The target is a DUF4268 domain-containing protein from unclassified Chloroflexota, possibly a single domain of it.

Target sequence: MRADFHGVFRAIPPLMRAELPVDLRTFNWSATSWMAKAWYGNRALHYEIWVRHAAKVVELGLHFEADALTNARLYGAFRSRAADVRRALGDDAQIEQWDKGWTRVWQAFPLREIDDAYATLIQTRFVDYVRVLEPILRDELPKDVDWQLAKAKPLRRAAKVTSSRGSRSG

Starting nanobody (VHH), numbered sequentially along the chain: QVQLVESGGGLVQPGGRLRLSCAASGFTYPIKFIQWYRQSPGTERELVAAISIFGGETDYGDSVKGRFTISRDNAKTTVYLEMNSLKPEDTATYYCSADTSAADYWGRGTQVTVSS

Folding the sequences together gives this model.
């Protein structure tokens, strides 16, 4: 049976708003049934959850999917801070060059049947990645990289008419 | 200009079959996935099928697994959804979506109606 991650993903924006510092509470969000993304100033530099049913893993990380030079500079920067990343996120967080010139800071979880503990694990780990890695990303961001923070458009709130929670992705 | 164009929808009897096409053009960033979603009035969009463009890894929604097949034509950057054993419950607008680094892109949709 295919696990349904809609509920897991839908709970993440409220959790981010509740637990992150104020300057990280305005973000962009996009989710499908098998992939969720959050980003601040540049969509190509985003946090991602990817449910891979064939490989039987859930991947979670900060992805650098911009141009090759930007990706390489951020990879180098995060590698120079590897001890700090490992101290904050543990040894499971890996900094790697990935296919097609993309790079990332990521980990995988075994894909399992969703219960409250598993959902909480994925959700809180995602928030931890944002909390730890976003300040580093901003410190290391090259000045020539486009960076446009989300404006006074609030994230989707729970719909007042039909549900206690609203979330929308493209 | 980025485009996703769906085609192949129509009216079909229960037990029938259709093939949907999604033609992608004008993309400047690599496409990671092409996905098919569907939506009936008053419901949320649900995943039907997805295919990774480079690895060819496929996935299906539970309600269509075994009846629908997603595939691609590498020569033309077109993704297909073969729909067999169609049921009235499959009636929906079907949307093609492309996941890229820059944005998620959606087509305008094609209507599939399964009715006797």
């Amino acid at each position: 049976m295919r696990a349904d991650f809609h509920g897991v993903f839908r709970a993440i924006p409220p959790l981010m708003r509740a637990e992150l510092p104020v300057d990280l509470r305005t973000f962009n969000w996009s989710a499908t049934s098998w992939m969720a993304k959050a980003w601040y100033g540049n969509r190509a530099l985003h946090y991602e959850i990817w449910v891979r049913h064939a490989a039987k893993v859930v991947e979670l990380g900060l992805h650098f999917e911009a141009d090759a030079l930007t990706n390489a500079r951020l990879y180098g920067a995060f590698r120079s801070r590897a001890a700090d990343v490992r101290r904050a996120l543990g040894d499971d967080a890996q900094i790697e060059q990935w296919d097609k010139g993309w790079t990332r800071v990521w980990q995988a979880f075994p894909l399992r049947e969703i219960d409250d503990a598993y959902a909480t694990l994925i959700q809180t780990r995602f928030v931890d990645y944002v909390r730890v890695l976003e300040p580093i990303l901003r410190d290391e961001l090259p000045k020539d990289v486009d960076w446009q923070l989300a404006k006074a458009k609030p994230l989707r709130r729970a719909a007042k008419v039909t549900s206690s929670r609203g979330s929308r992705s493209g | 200009q980025v485009q996703l164009v769906e085609s192949g929808g129509g009216l079909v009897q229960p037990g029938g079959r259709l093939r949907l096409s999604c033609a992608a053009s004008g993309f400047t960033y690599p496409i990671k996935f092409i996905q098919w979603y569907r939506q009936s009035p008053g419901t949320e969009r649900e995943l039907v099928a997805a295919i990774s463009i480079f690895g060819g890894e496929t996935d299906y929604g539970d309600s269509v697994k075994g009846r629908f097949t997603i595939s691609r034509d590498n020569a033309k950057t077109t993704v297909y959804l073969e729909m067999n054993s169609l049921k009235p419950e499959d009636t929906a607008t079907y949307y093609c979506s492309a996941d890229t680094s820059a944005a998620d892109y959606w087509g305008r949709g094609t209507q599939v109606t399964v009715s006797s």

All structures and binding effects described here come from computer modelling, and none has been measured.

## Variant 1: positions 33 and 35

Upon two edits in CDR1, F to L at position 33 and Q to I at position 35, the complex with the target is predicted to form far more readily than with the starting design. This variant becomes the template, the design that receives the next edits.

The binder's F33 lies against the target's M35 and W50, whereas L33 lies against W34 and W50. Binder Q35 both touches the target's W34 and hydrogen bonds to it, and I35 keeps only the nonpolar contact. Elsewhere, binder K32 reaches target W50 and framework E44 gains a hydrogen bond to target H6, while CDR3 loses hydrogen bonds to target E65 and R43. A hydrophobic side chain may suit the large ring of W34 better than an amide does, though this variant alone cannot separate the two edits.

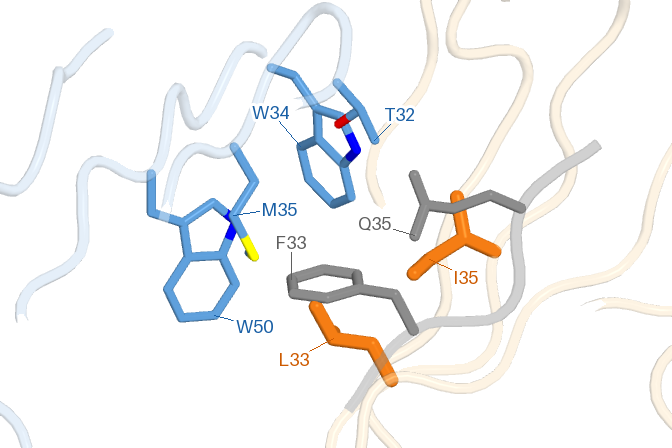
F to L at position 33 and Q to I at position 35 near target T32, W34, M35 and W50, with old side chains in gray, new ones in orange and target residues in blue. These views use one predicted model apiece and draw its polar contacts as dashes; the text counts only contacts that most of the models share.

## Variant 2: position 104

Once D to S at position 104 is made, the binder is expected to grip the target far more loosely than the template does. The edit is dropped.

In the template, D104 of CDR3 hydrogen bonds to the target's S30 and forms a salt bridge with its R43. With serine there, the model cannot place the binder reliably, so the new contacts are unknown. Serine is shorter and uncharged, and may offer little to replace those interactions. One substitution does not show, however, that the position requires an acid.

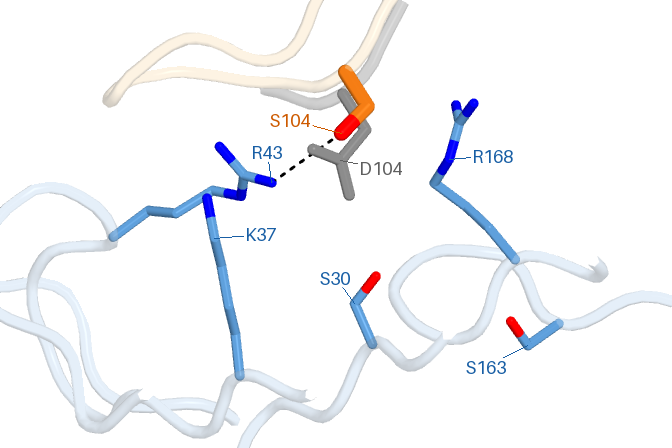
D to S at position 104, with target S30, K37, R43, S163 and R168.

## Variant 3: position 101

If the binder undergoes S to T at position 101, its complex with the target is predicted to form less readily. The template keeps its serine.

S101, in CDR3, rests against the target's loop residues A44 and E65. T101 still touches E65 but trades A44 for W102. Threonine retains the hydroxyl and adds a methyl branch close to the backbone, which may sit less comfortably between these loops. The contacts show a small rearrangement without an obvious cause for the loss.

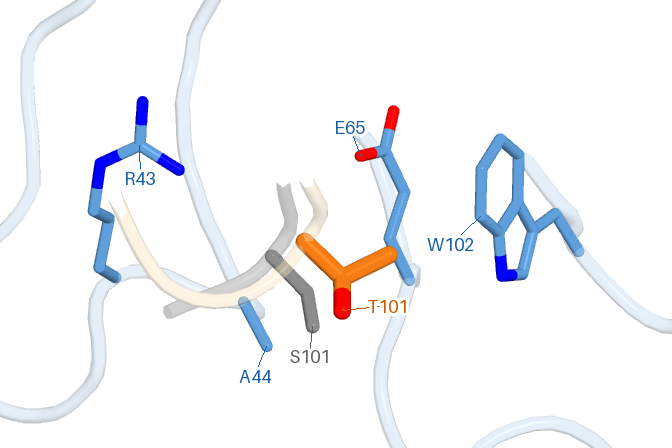
S to T at position 101, with target R43, A44, E65 and W102.

## Variant 4: positions 101 and 104

When S to T at position 101 and D to L at position 104 are introduced, the modelled complex is much weaker. Neither edit is kept.

These CDR3 edits alter the residue beside the target's A44 and E65 and remove the acid that pairs with its S30 and R43. No dependable binding arrangement emerges. T101 is already unfavorable by itself, and the larger loss here may reflect disturbing the loop at two points at once. The effect of leucine alone remains unknown.

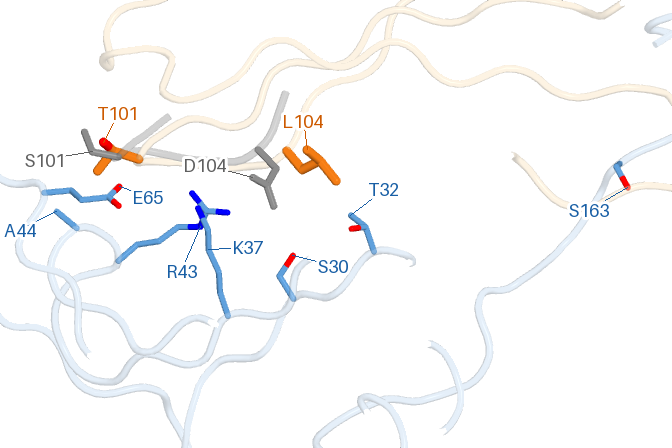
S to T at position 101 and D to L at position 104, with target S30, T32, K37, R43, A44, E65 and S163.

## Variant 5: positions 57 and 101

Making E to P at position 57 together with S to A at position 101 leaves the nanobody a weaker binder in the prediction. The template is unchanged.

The binder's E57, in CDR2, forms a salt bridge with the target's R52, while P57 only grazes target A54. A101 keeps the contacts that serine makes with target A44 and E65. The binder also shifts on the target: framework Y37 loses its hydrogen bond to target T32 and its contact with W34, and framework E44 loses its hydrogen bond to target H6. Proline removes a charge and restricts the backbone, making it the likelier cause, although the alanine could also contribute.

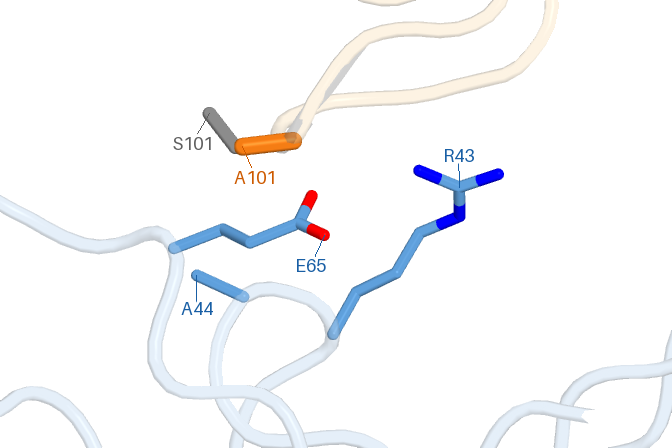
S to A at position 101, with target R43, A44 and E65.

## Variant 6: positions 32 and 54

Upon K to L at position 32 and F to Y at position 54, the complex is predicted to form far less readily. Both edits are discarded.

In the template, K32 of CDR1 forms salt bridges with the target's E48 and E65 and lies among its W50, W98 and W102. F54 of CDR2 rests on the target's D99, K100 and W102. The variant's position on the target is too uncertain to read. Leucine could suit the tryptophans, but it leaves the two glutamates without their positive partner. That seems a larger disruption than adding a hydroxyl to F54, though the edits are not tested apart.

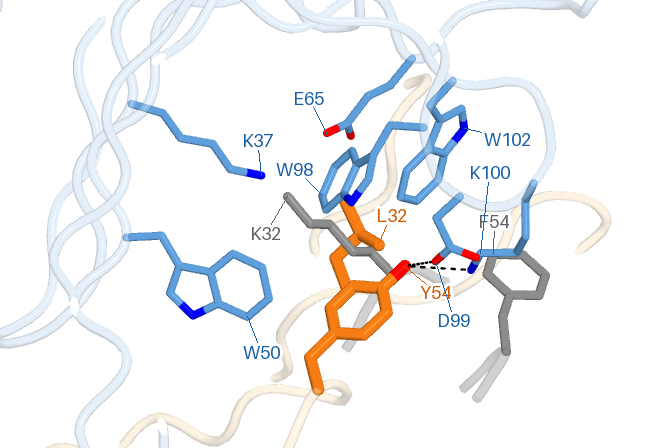
K to L at position 32 and F to Y at position 54, with target K37, W50, E65, W98, D99, K100 and W102.

## Variant 7: positions 33 and 99

Once L to A at position 33 and D to N at position 99 are made, the binder is expected to hold the target much more loosely than the template does. The template stays as it is.

The binder's L33 covers the target's W34 and W50, and its D99, in CDR3, forms a salt bridge with target K37. The model finds no trustworthy placement for the variant. Alanine removes most of the hydrophobic side chain, while asparagine keeps the shape of aspartate without its charge. Either loss could account for the result.

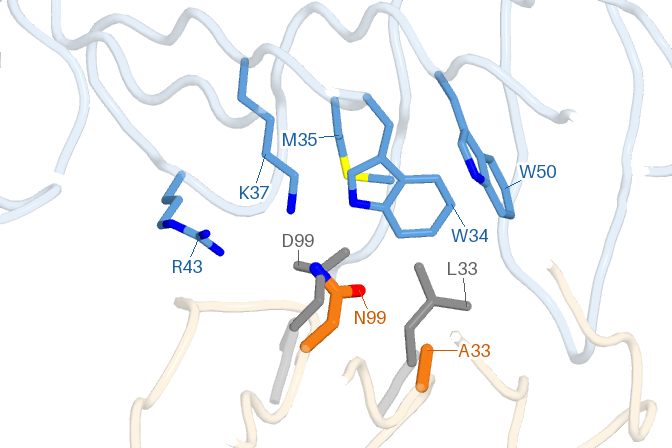
L to A at position 33 and D to N at position 99, overlaid on the template's pose, with target W34, M35, K37, R43 and W50.

## Variant 8: positions 32 and 54

If the binder undergoes K to R at position 32 and F to R at position 54, its complex with the target is predicted to form more readily. This variant is the new template.

R32 preserves the salt bridges to the target's E48 and E65 and still lies against W50 and W102, although it sits near the like charge of target K37. R54 retains the phenylalanine's contacts with target K100 and W102, and adds a salt bridge to the target's D99 and a hydrogen bond to that residue's backbone. Arginine plausibly suits both sites because its flat, positive tip can lie against an aromatic ring while pairing with an acid. The new bonds point toward position 54, but the gain belongs to the pair.

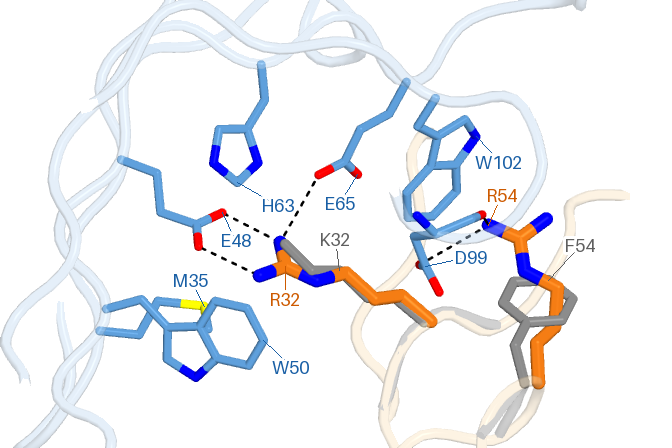
K to R at position 32 and F to R at position 54, with target M35, E48, W50, H63, E65, D99 and W102.

## Variant 9: positions 32 and 54

When R to H at position 32 and R to E at position 54 are introduced, the predicted complex is far weaker. Both arginines stay in the template.

The model does not settle on a binding arrangement for this variant. Histidine is shorter than arginine and mostly neutral, so it is a poor substitute in the salt bridges to target E48 and E65. Glutamate at position 54 would face the target's D99 with the same charge. Both edits probably work against this acidic part of the surface, in unknown proportions.

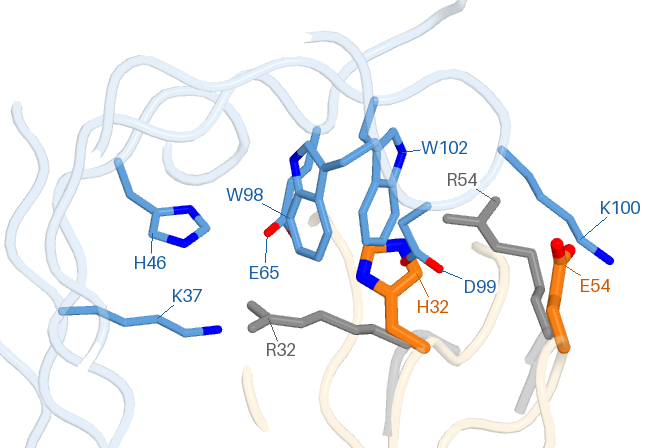
R to H at position 32 and R to E at position 54, overlaid on the template's pose, with target K37, H46, E65, W98, D99, K100 and W102.

## Variant 10: position 32

R to E at position 32 leaves the nanobody a much weaker predicted binder, and is not carried forward.

The edit would put an acid where R32 pairs with the target's E48 and E65, and no reliable placement results. Any attraction to the nearby target K37 is apparently too little to compensate. Because this edit is made alone, it gives the clearest evidence that charge matters at position 32, in line with the losses in the variants carrying leucine or histidine there.

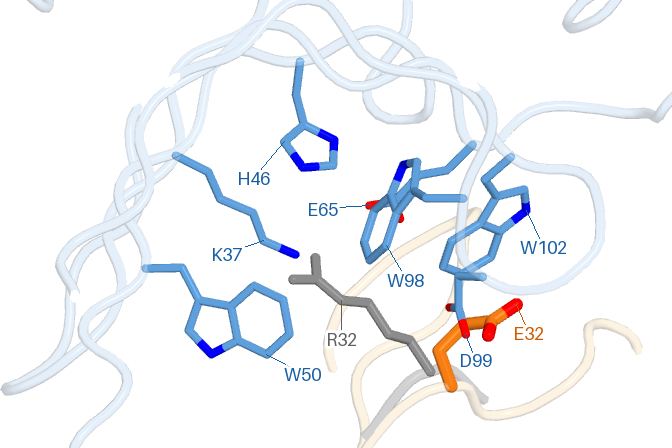
R to E at position 32, overlaid on the template's pose, with target K37, H46, W50, E65, W98, D99 and W102.

## Variant 11: positions 35 and 99

Upon I to F at position 35 and D to E at position 99, the modelled complex forms far less readily. Neither edit is retained.

The binder's I35 sits against the target's W34, whereas F35, despite its size, makes only glancing contact with it. Binder D99 forms salt bridges with target K37 and R43 in this template. E99 keeps the one to K37 but loses R43 and comes close to the target's negative E48 and E65. The whole binder shifts, bringing its D59 against target W34 while its Y37 leaves W34 and its E44 leaves target H6. Both new side chains keep the general chemistry of the old ones but are larger, which suggests that fit matters at one or both sites.

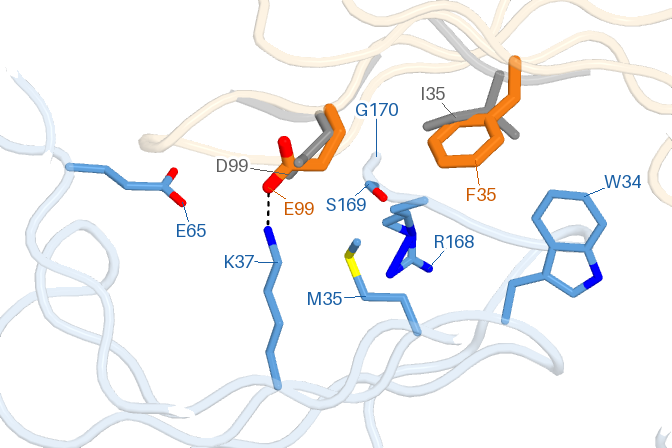
I to F at position 35 and D to E at position 99, with target W34, M35, K37, E65, R168, S169 and G170.

## Variant 12: position 33

Once L to F at position 33 is made, the binder is predicted to grip the target more tightly than the template does. The edit restores the starting residue and is carried forward.

L33 touches the target's W34 and W50, and F33 reaches M35 as well. Binder D59 gains a hydrogen bond to W34, while binder Y37 loses its contacts with W34 and binder R32 loses its contact with W50. The broad ring probably covers this hydrophobic patch more completely. The result also suggests that the gain in variant 1 comes from I35, although the two arginines added since then make the comparison indirect.

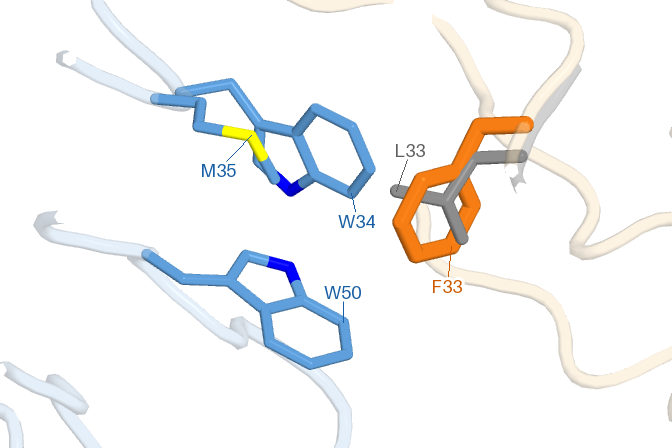
L to F at position 33, with target W34, M35 and W50.

## Variant 13: positions 57 and 59

If the binder undergoes E to Q at position 57 and D to S at position 59, its complex with the target is expected to form much less readily. The template keeps both acids.

E57 forms a salt bridge with the target's R52. D59, also in CDR2, lies against target R52 and H53 and hydrogen bonds to W34 and to the backbone of H53 and A54. The variant cannot be placed with any certainty. Together the edits remove both negative charges beside R52, and serine is probably too small to maintain the hydrogen bonds of D59. Their separate effects are unresolved.

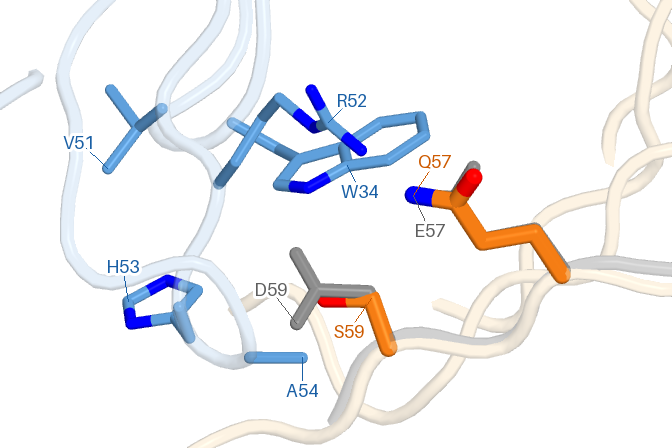
E to Q at position 57 and D to S at position 59, overlaid on the template's pose, with target W34, V51, R52, H53 and A54.

## Variant 14: positions 103 and 104

When A to G at position 103 and D to L at position 104 are introduced, the complex is predicted to be about as tight as before. The template is retained.

At position 103 in CDR3, alanine and glycine both just brush the target's R43. L104 gives up the hydrogen bond to target S30 and the salt bridge to R43, and only lightly touches S30, T32 and R43. The polar contacts of D104 are therefore dispensable in this setting, and the contacts do not explain why variants 2 and 4 fare so differently. The flexibility of glycine, or the edits adopted since then, may compensate.

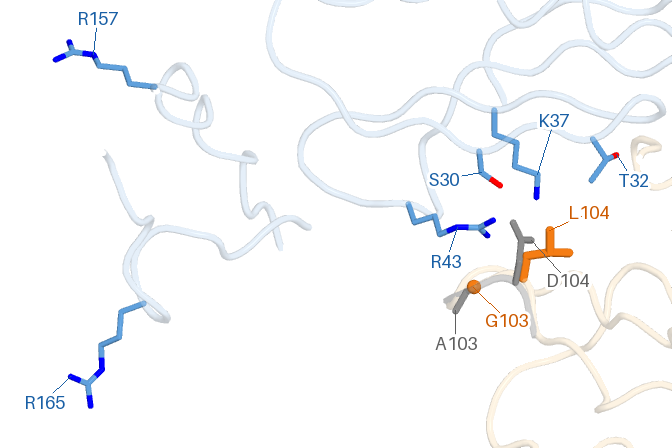
A to G at position 103 and D to L at position 104, with target S30, T32, K37, R43, R157 and R165.

## Variant 15: positions 33 and 59

Combining F to Y at position 33 with D to A at position 59 leaves the nanobody a far weaker binder in the model. Both edits are dropped.

No reliable arrangement on the target is found. Tyrosine would bring a hydroxyl into the hydrophobic patch of target W34, M35 and W50, and alanine cannot make the side-chain hydrogen bonds that D59 offers around target W34, H53 and A54. Both variants that replace D59 show large predicted losses, which hints at its importance, but each also carries a second edit.

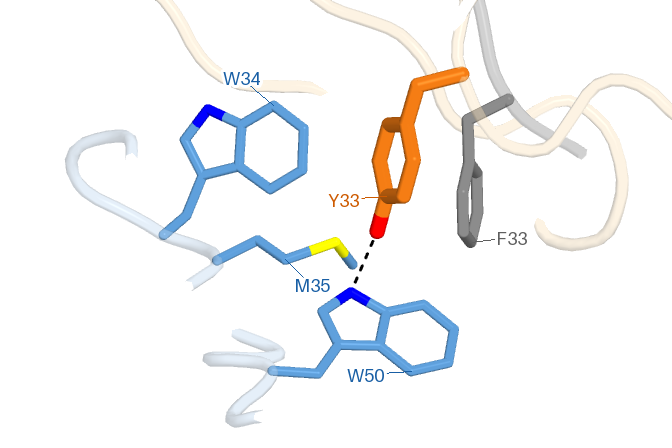
F to Y at position 33, with target W34, M35 and W50.

## The resulting design

The best design overall is variant 12. It differs from the start by K to R at position 32, Q to I at position 35 and F to R at position 54. It is predicted to bind far better than the starting nanobody, and its interface is modelled with confidence.

Final sequence: QVQLVESGGGLVQPGGRLRLSCAASGFTYPIRFIIWYRQSPGTERELVAAISIRGGETDYGDSVKGRFTISRDNAKTTVYLEMNSLKPEDTATYYCSADTSAADYWGRGTQVTVSS

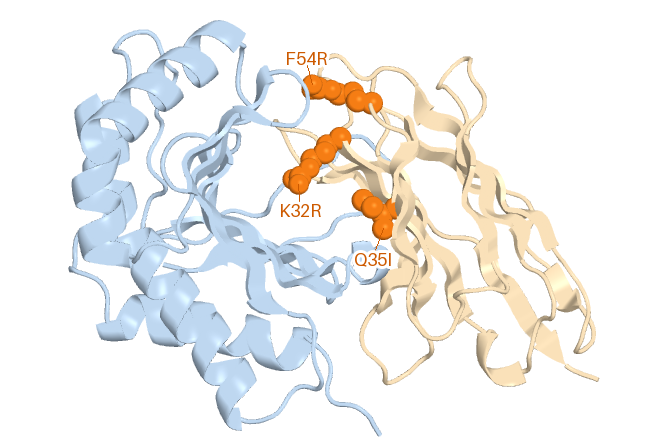
The whole final complex, with the target in pale blue, the binder in pale orange and the side chains that differ from the start as orange spheres.

## What the target wants

The predictions favor hydrophobic cover for the target's W34, M35 and W50. Phenylalanine at binder position 33 does better than leucine, and isoleucine at position 35 appears to suit W34, which framework L47 and CDR2 A50 also touch. Other framework residues extend the interface, with Y37 and W106 against target T32, and E44 beside target H6 and R10.

Around that patch, the predictions favor matched charges. Position 32 wants a long, positive side chain for the target's E48 and E65, and arginine there does best in combination with arginine at position 54, beside the target's D99 and K100. The favored acids on the binder are E57 for target R52, D59 for target W34 and the backbone of H53 and A54, and D99 for target K37, although the evidence for each comes from paired edits. Serine is preferred at position 101. Aspartate is a sound default at position 104, with leucine tolerated alongside G103 in the final background.

The clearest things to avoid, each unfavorable by itself in the predictions, are glutamate at position 32, threonine at 101 and serine at 104. The paired edits also argue for caution with uncharged residues at 32, alanine or tyrosine at 33, an acid at 54, larger side chains at 35 and 99, and removal of the acids at 57, 59 and 99.